User: What could a nanobody do with a helix glutamate that sits just ahead of a run of aspartates? That glutamate is the feature that stands out on this target, a bacterial redoxin domain-containing protein. Here are the two starting sequences.
Target: MKKLITLLFLTLSLLAAPKVGDKAVSFELPNLYDASKKSLNSDFEGKVILLNIWASWCPGCKEEMPLFVKLQEEFDKKDFSIVLANIDSEAINAISFLEEVDDDAILTALYDESKKLPKEYRCIGLPSSYLIDKSGTIVEVYVGALNENAIVKLKEKIKNLIGK
Starting nanobody: QVQLQESGGGLVQAGGSLRLSCAASGSIISDYITTWYRQAPGKQREWVATMVPSGETGYASSVEGRFTLSRDNAKNTVYLQMNSLKPEDTAVYYCNLFQEGTRYWGQGTQVTVSS
The glutamate is E99 of the target, and the aspartates are D102, D103 and D104. How does the starting nanobody meet them?

Reply: Mostly with polar and positively charged side chains. Numbering here runs sequentially along each chain, not by an antibody scheme. The binder's R103, in CDR3, forms a salt bridge with target E99 and hydrogen-bonds to the backbone of D103. T35 in CDR1 and the framework residue Y37 also hydrogen-bond to E99, and framework R45 pairs with D103. Beside this acidic patch lies a greasy one: binder I33 and V52 rest on target I95, V52 also reaches I92, and F98 sits against Y33 and A105. All of this is modelled: structures and outcomes alike are computed estimates of interface quality, with no experiment behind them.

User: Start with T35, then. It is in CDR1 and hydrogen-bonds to target E99. How does the T35K candidate affect binding: up, down, or flat?

Reply: Down, by prediction, so the template stays as it was. The new contacts look attractive: K35 forms a salt bridge with E99 and hydrogen-bonds to the backbone of D103, while the binder's R103 also pairs with D104. But neighbours lose out. I33 no longer touches I95, Y37 drops its hydrogen bond to the backbone of E99, and V52 comes away from I92. One plausible reading is that the longer lysine disturbs the residues around it, and that the added charge doesn't repay the loss.

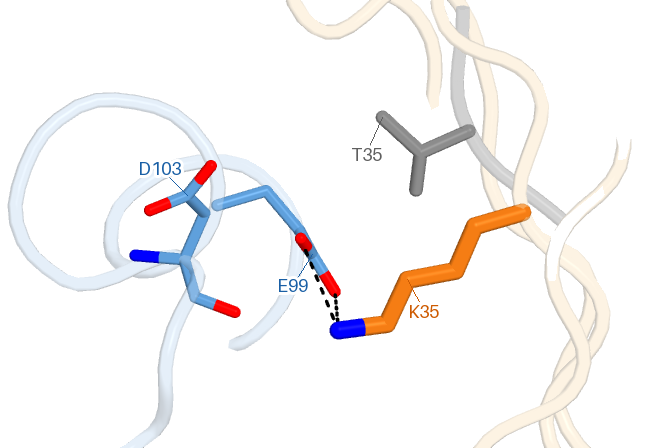
T35K, with the old side chain in gray, the new one in orange, and target residues E99 and D103 in blue. Each close-up shows one of several predicted models, with close polar atoms joined by dashes; some don't hold up in repeat predictions, and the text doesn't count them.

User: Now the greasy side. V52 is in CDR2, against target I92 and I95. Pick the right word for the V52I candidate's binding: stronger or weaker?

Reply: Stronger, according to the prediction, and V52I becomes part of the template. The contacts are the same before and after: I52 rests on I92 and I95, just as V52 did. Isoleucine is the slightly larger apolar side chain, so it may simply cover those two target isoleucines better.

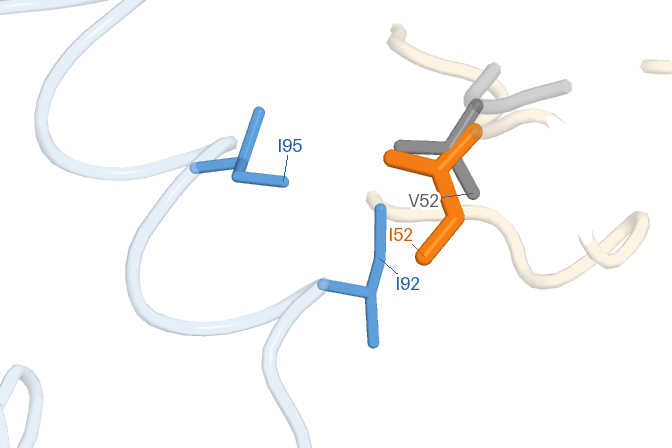
V52I beside target residues I92 and I95.

User: With I52 in the template, what about a longer, more flexible apolar side chain there? Should I52M be avoided?

Reply: Yes, predicted binding drops a long way, and I52 stays. The model can't settle on a reliable placement for this candidate, so there are no trustworthy contacts to read for M52. What can be said is that I52 was touching I92 and I95, and that methionine's flexible, unbranched chain may suit that surface less well.

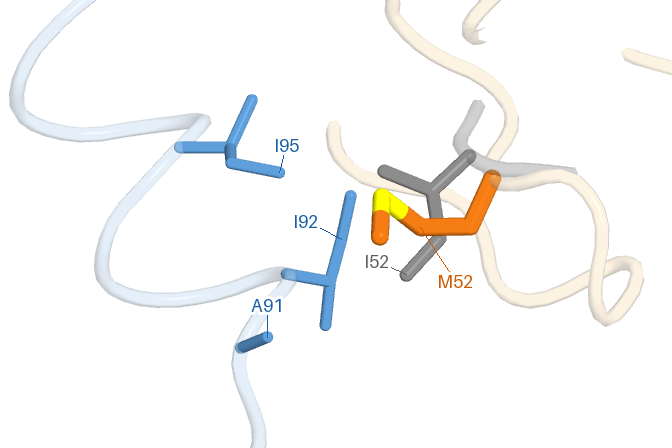
I52M beside target residues A91, I92 and I95.

User: And a side chain branched like isoleucine, but smaller and polar? If you tried I52T in the binder, what outcome for binding would you anticipate?

Reply: A decline in the prediction, though not as severe as with methionine. The template keeps I52. T52 makes only marginal contact with I92 and I95, where isoleucine rested firmly on both. Threonine has less apolar surface and carries a hydroxyl, which probably makes it a poor partner for two isoleucines.

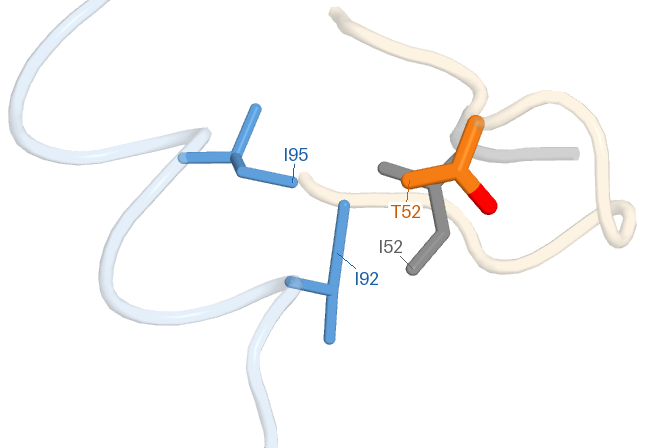
I52T beside target residues I92 and I95.

User: E56, also in CDR2, looks odd to me. It touches target I92, but its negative charge is near another one, target E90. What does E56Q do to the binder's affinity for the target?

Reply: Nothing meaningful; the predicted affinity holds steady, and E56 is kept. Q56 still touches I92, and in place of the charge clash it hydrogen-bonds to E90. That looks like a gain on paper, yet the outcome is about the same. Perhaps the repulsion was weak to begin with; the contacts alone don't settle it.

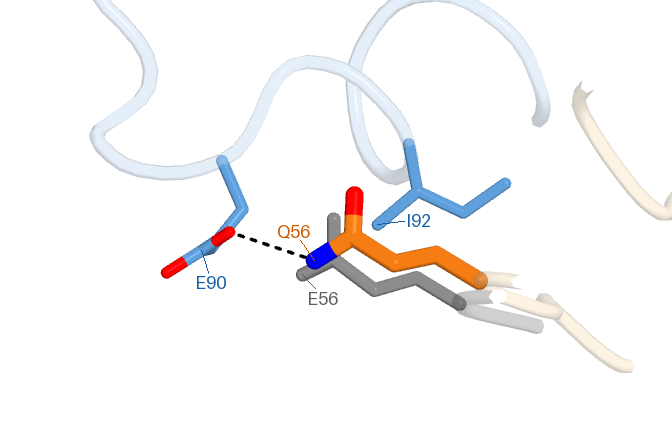
E56Q beside target residues E90 and I92.

User: Back to CDR3. The template's R103 has its salt bridge with E99 and its hydrogen bond to the backbone of D103. Suppose an aromatic ring takes its place. How does the R103F candidate affect binding: up, down, or flat?

Reply: Down, and by a large margin in the prediction. R103 remains in the template. No dependable pose comes out for this candidate, so F103 can't be credited with any contacts. The likely problem is charge: phenylalanine can't form a salt bridge with E99, and it would put an uncharged ring among acidic residues.

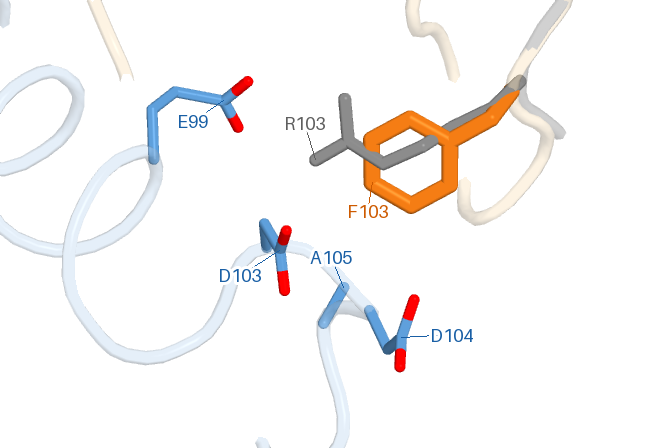
R103F, laid onto the earlier design's pose, beside target residues E99, D103, D104 and A105.

User: Return to position 35, this time with a side chain close to threonine in size but without the hydroxyl. Is the T35V candidate's binding stronger or weaker?

Reply: Weaker, on the computed ranking, so T35 stays. V35 still lies against E99, but the hydrogen bond is gone. Valine has nothing polar to offer a charged glutamate, which is probably the main cost. The model also brings the binder's own E100 near target D34, two negative charges that would be expected to repel each other.

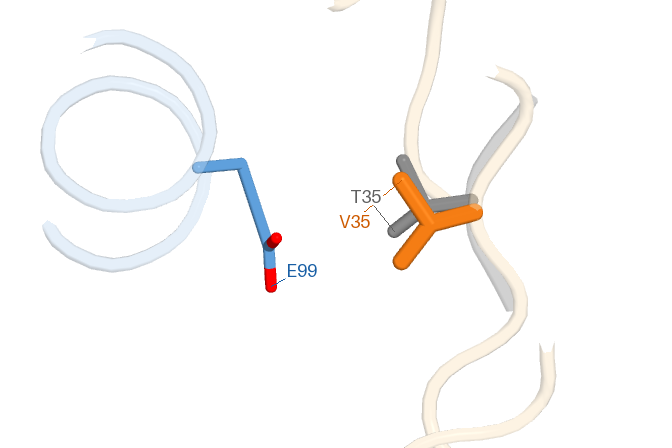
T35V beside target residue E99.

User: What about keeping the negative charge at position 56 but shortening the side chain? Should E56D be avoided?

Reply: Not necessarily; it's predicted to be neutral, and the template goes on with E56. D56 keeps the contact with I92, and its charge is no longer listed as close to E90, which would fit its shorter reach. As with glutamine, easing that repulsion brings no visible benefit.

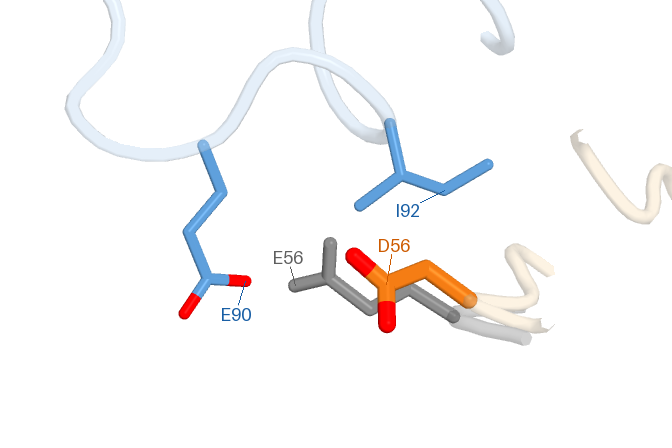
E56D beside target residues E90 and I92.

User: At 103 again, proline would change the loop's backbone as well as the side chain. If you tried R103P in the binder, what outcome for binding would you anticipate?

Reply: A steep decline, as predicted, and R103 is retained. Once more the modelled complex is too uncertain to give contacts for the new residue. Proline has no charge to pair with E99, and its rigid ring may also strain the CDR3 loop. This candidate can't separate those two effects.

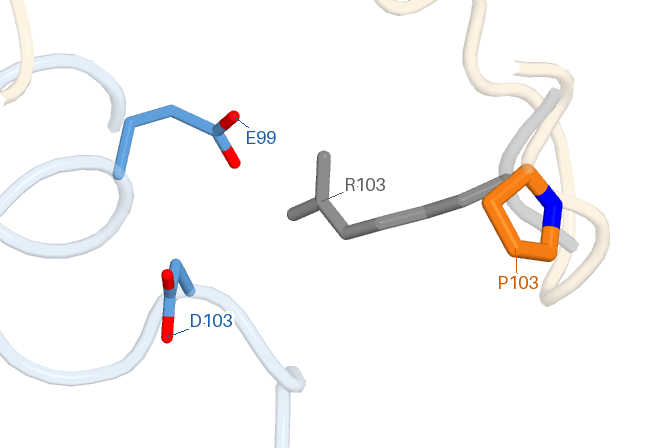
R103P, laid onto the earlier design's pose, beside target residues E99 and D103.

User: Leucine would avoid both the ring and the backbone constraint. What does R103L do to the binder's affinity for the target?

Reply: Lowers it sharply, in the model's estimate, so the template still carries R103. The pose is again unreliable. Leucine is neither aromatic nor rigid like proline, so what it shares with the other two replacements is the missing positive charge. That makes the loss of pairing with E99 the simplest common explanation, though still an inference.

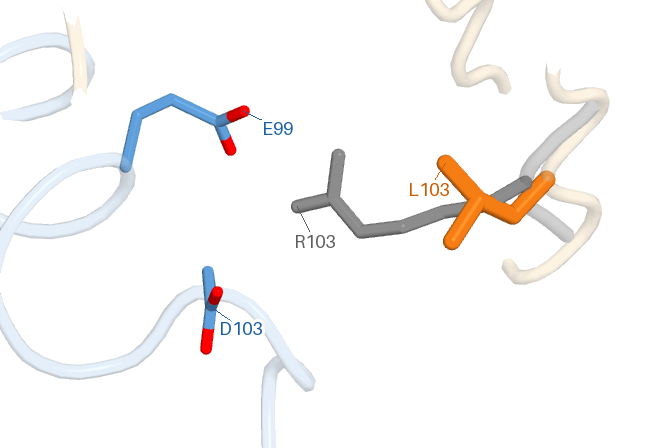
R103L, laid onto the earlier design's pose, beside target residues E99 and D103.

User: Then a subtler swap at 52: leucine has the same atoms as isoleucine, branched one carbon further out. How does the I52L candidate affect binding: up, down, or flat?

Reply: Down, by prediction, and I52 holds its place. L52 touches the same target residues, I92 and I95, so its own contacts don't explain the drop. The visible change is next door, where T35 loses its hydrogen bond to E99. The different branching may shift the fit slightly, enough to disturb that neighbour.

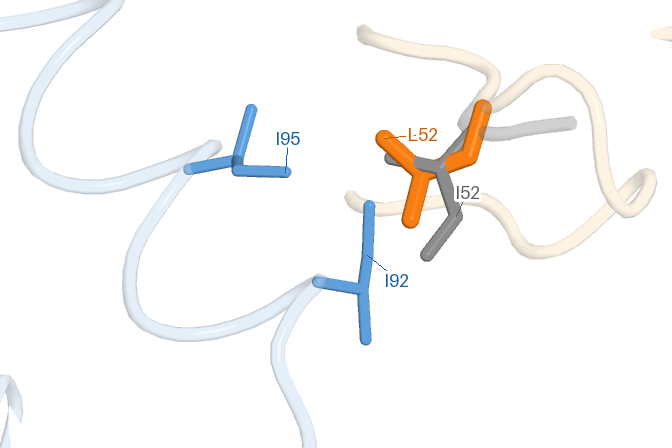
I52L beside target residues I92 and I95.

User: F98 is the aromatic residue in CDR3, resting on target Y33 in the current template. Swap it for a small acid. Is the F98D candidate's binding stronger or weaker?

Reply: Much weaker, the prediction says, and F98 stays. The model finds no pose it can stand behind, so D98 has no contacts to report. Aspartate gives up the aromatic surface that lay against Y33, and it adds a negative charge to a site already rich in them. Either could be responsible.

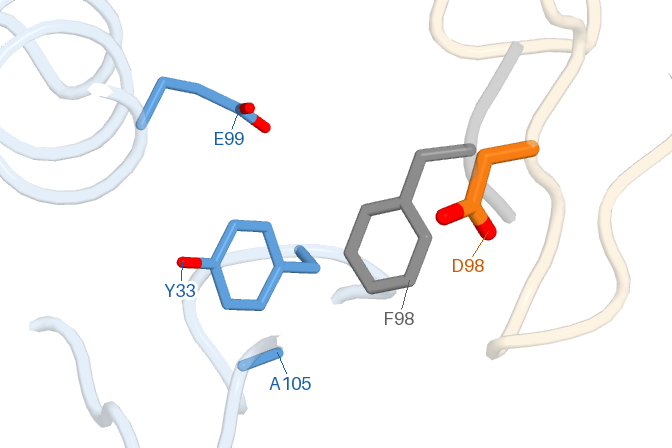
F98D beside target residues Y33, E99 and A105.

User: G58, at the far end of CDR2, has no side chain and only grazes target I92 and S96. Arginine there would be a big change. Should G58R be avoided?

Reply: No, it boosts predicted binding, and the template now carries G58R alongside V52I. R58 forms a salt bridge with target E90, hydrogen-bonds to N93, and lies along I92 and S96. I33 and Y37 also gain contact with E99. A long, positively charged side chain probably suits this spot because it can reach an acid that glycine left unpaired.

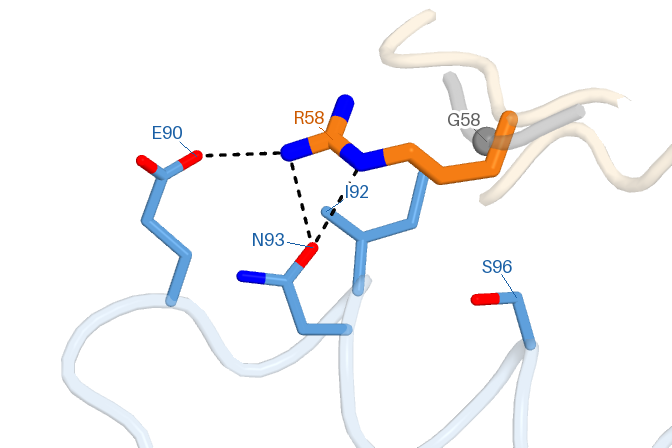
G58R beside target residues E90, I92, N93 and S96.

User: One more idea for 103: keep the positive charge but change the side chain that carries it. If you tried R103K in the binder, what outcome for binding would you anticipate?

Reply: An improvement, as modelled, so K103 joins the template. It keeps the salt bridge with E99 and the hydrogen bond to the backbone of D103, and it extends its contact from D103 to D104 and A105. Nearby, R45 now pairs with D104 as well as D103, and T35 touches E99, while I33 loses its contact there. Lysine preserves the charge, and its slimmer end may settle more easily among these residues.

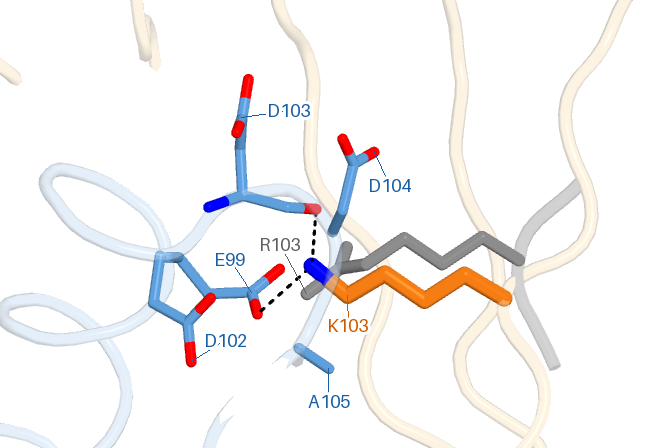
R103K beside target residues E99, D102, D103, D104 and A105.

User: T50 opens CDR2 and only brushes target I95 and E99. A bulkier apolar residue could fill more space. What does T50I do to the binder's affinity for the target?

Reply: Lowers it greatly, by prediction, and the template keeps T50. I50 does make fuller contact, with I95, S96 and E99. But T35 loses both its hydrogen bond and its contact with E99, and Y37 loses its hydrogen bond to the backbone of E99. The extra bulk probably crowds out the polar grip on that glutamate.

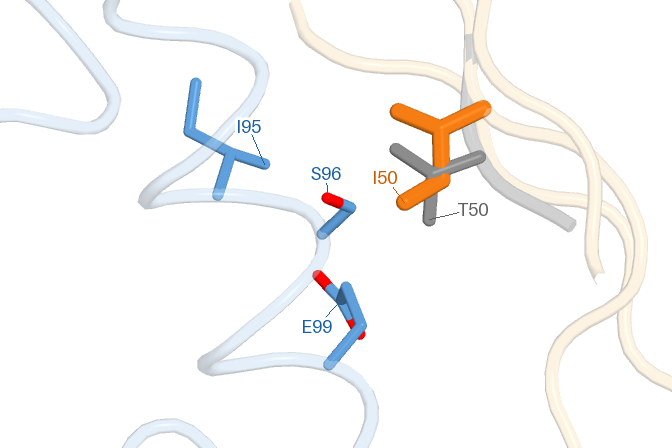
T50I beside target residues I95, S96 and E99.

User: So which design comes out on top overall?

Reply: The one carrying V52I/G58R/R103K, which is predicted to be far better than the starting nanobody.
Final nanobody: QVQLQESGGGLVQAGGSLRLSCAASGSIISDYITTWYRQAPGKQREWVATMIPSGETRYASSVEGRFTLSRDNAKNTVYLQMNSLKPEDTAVYYCNLFQEGTKYWGQGTQVTVSS

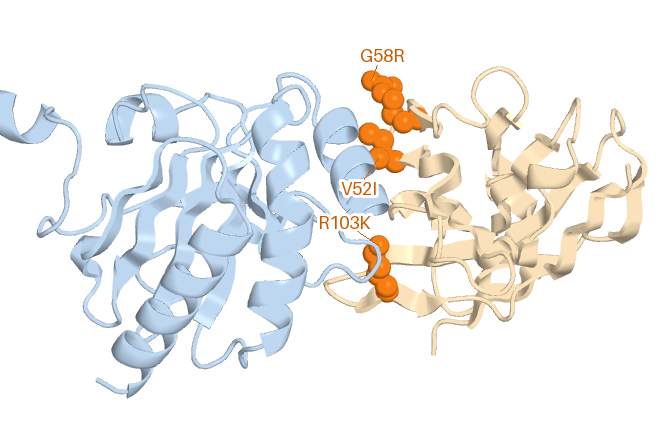
The whole final complex, with the target in pale blue, the binder in pale orange, and the side chains that differ from the start as orange spheres.

User: What does this target want from a binder, then?

Reply: The predictions favor positive charge aimed at the acids, with a compact greasy contact beside it. Position 103 needs a positive side chain facing E99 and D103: lysine ranks above arginine, and phenylalanine, leucine and proline all fare far worse. Position 58 rewards an arginine that reaches E90 and N93.

Charge is not welcome everywhere, though. Position 35 favors a small side chain that can hydrogen-bond to E99; valine loses that bond, and lysine ranks worse despite its salt bridge. Position 50 is best left as threonine, since isoleucine gains contact of its own while its neighbours lose their hold on E99.

On the greasy side, position 52 wants an apolar side chain of the right shape against I92 and I95. Isoleucine is best, valine next, and leucine, threonine and methionine are all worse than isoleucine. Position 98 favors phenylalanine against Y33 over an acid, the only alternative examined there. Position 56 is tolerant: glutamate, glutamine and aspartate come out about equal, so relieving the repulsion with E90 is no priority.

Y37, R45 and W47 also touch the acidic side of the site in the final model, but with no mutations tried there, their importance is only suggested. The broader caution is to avoid judging a mutation by its own new contacts alone: at 35 and 50, gains at the mutated residue came with losses around it, and the predicted binding fell.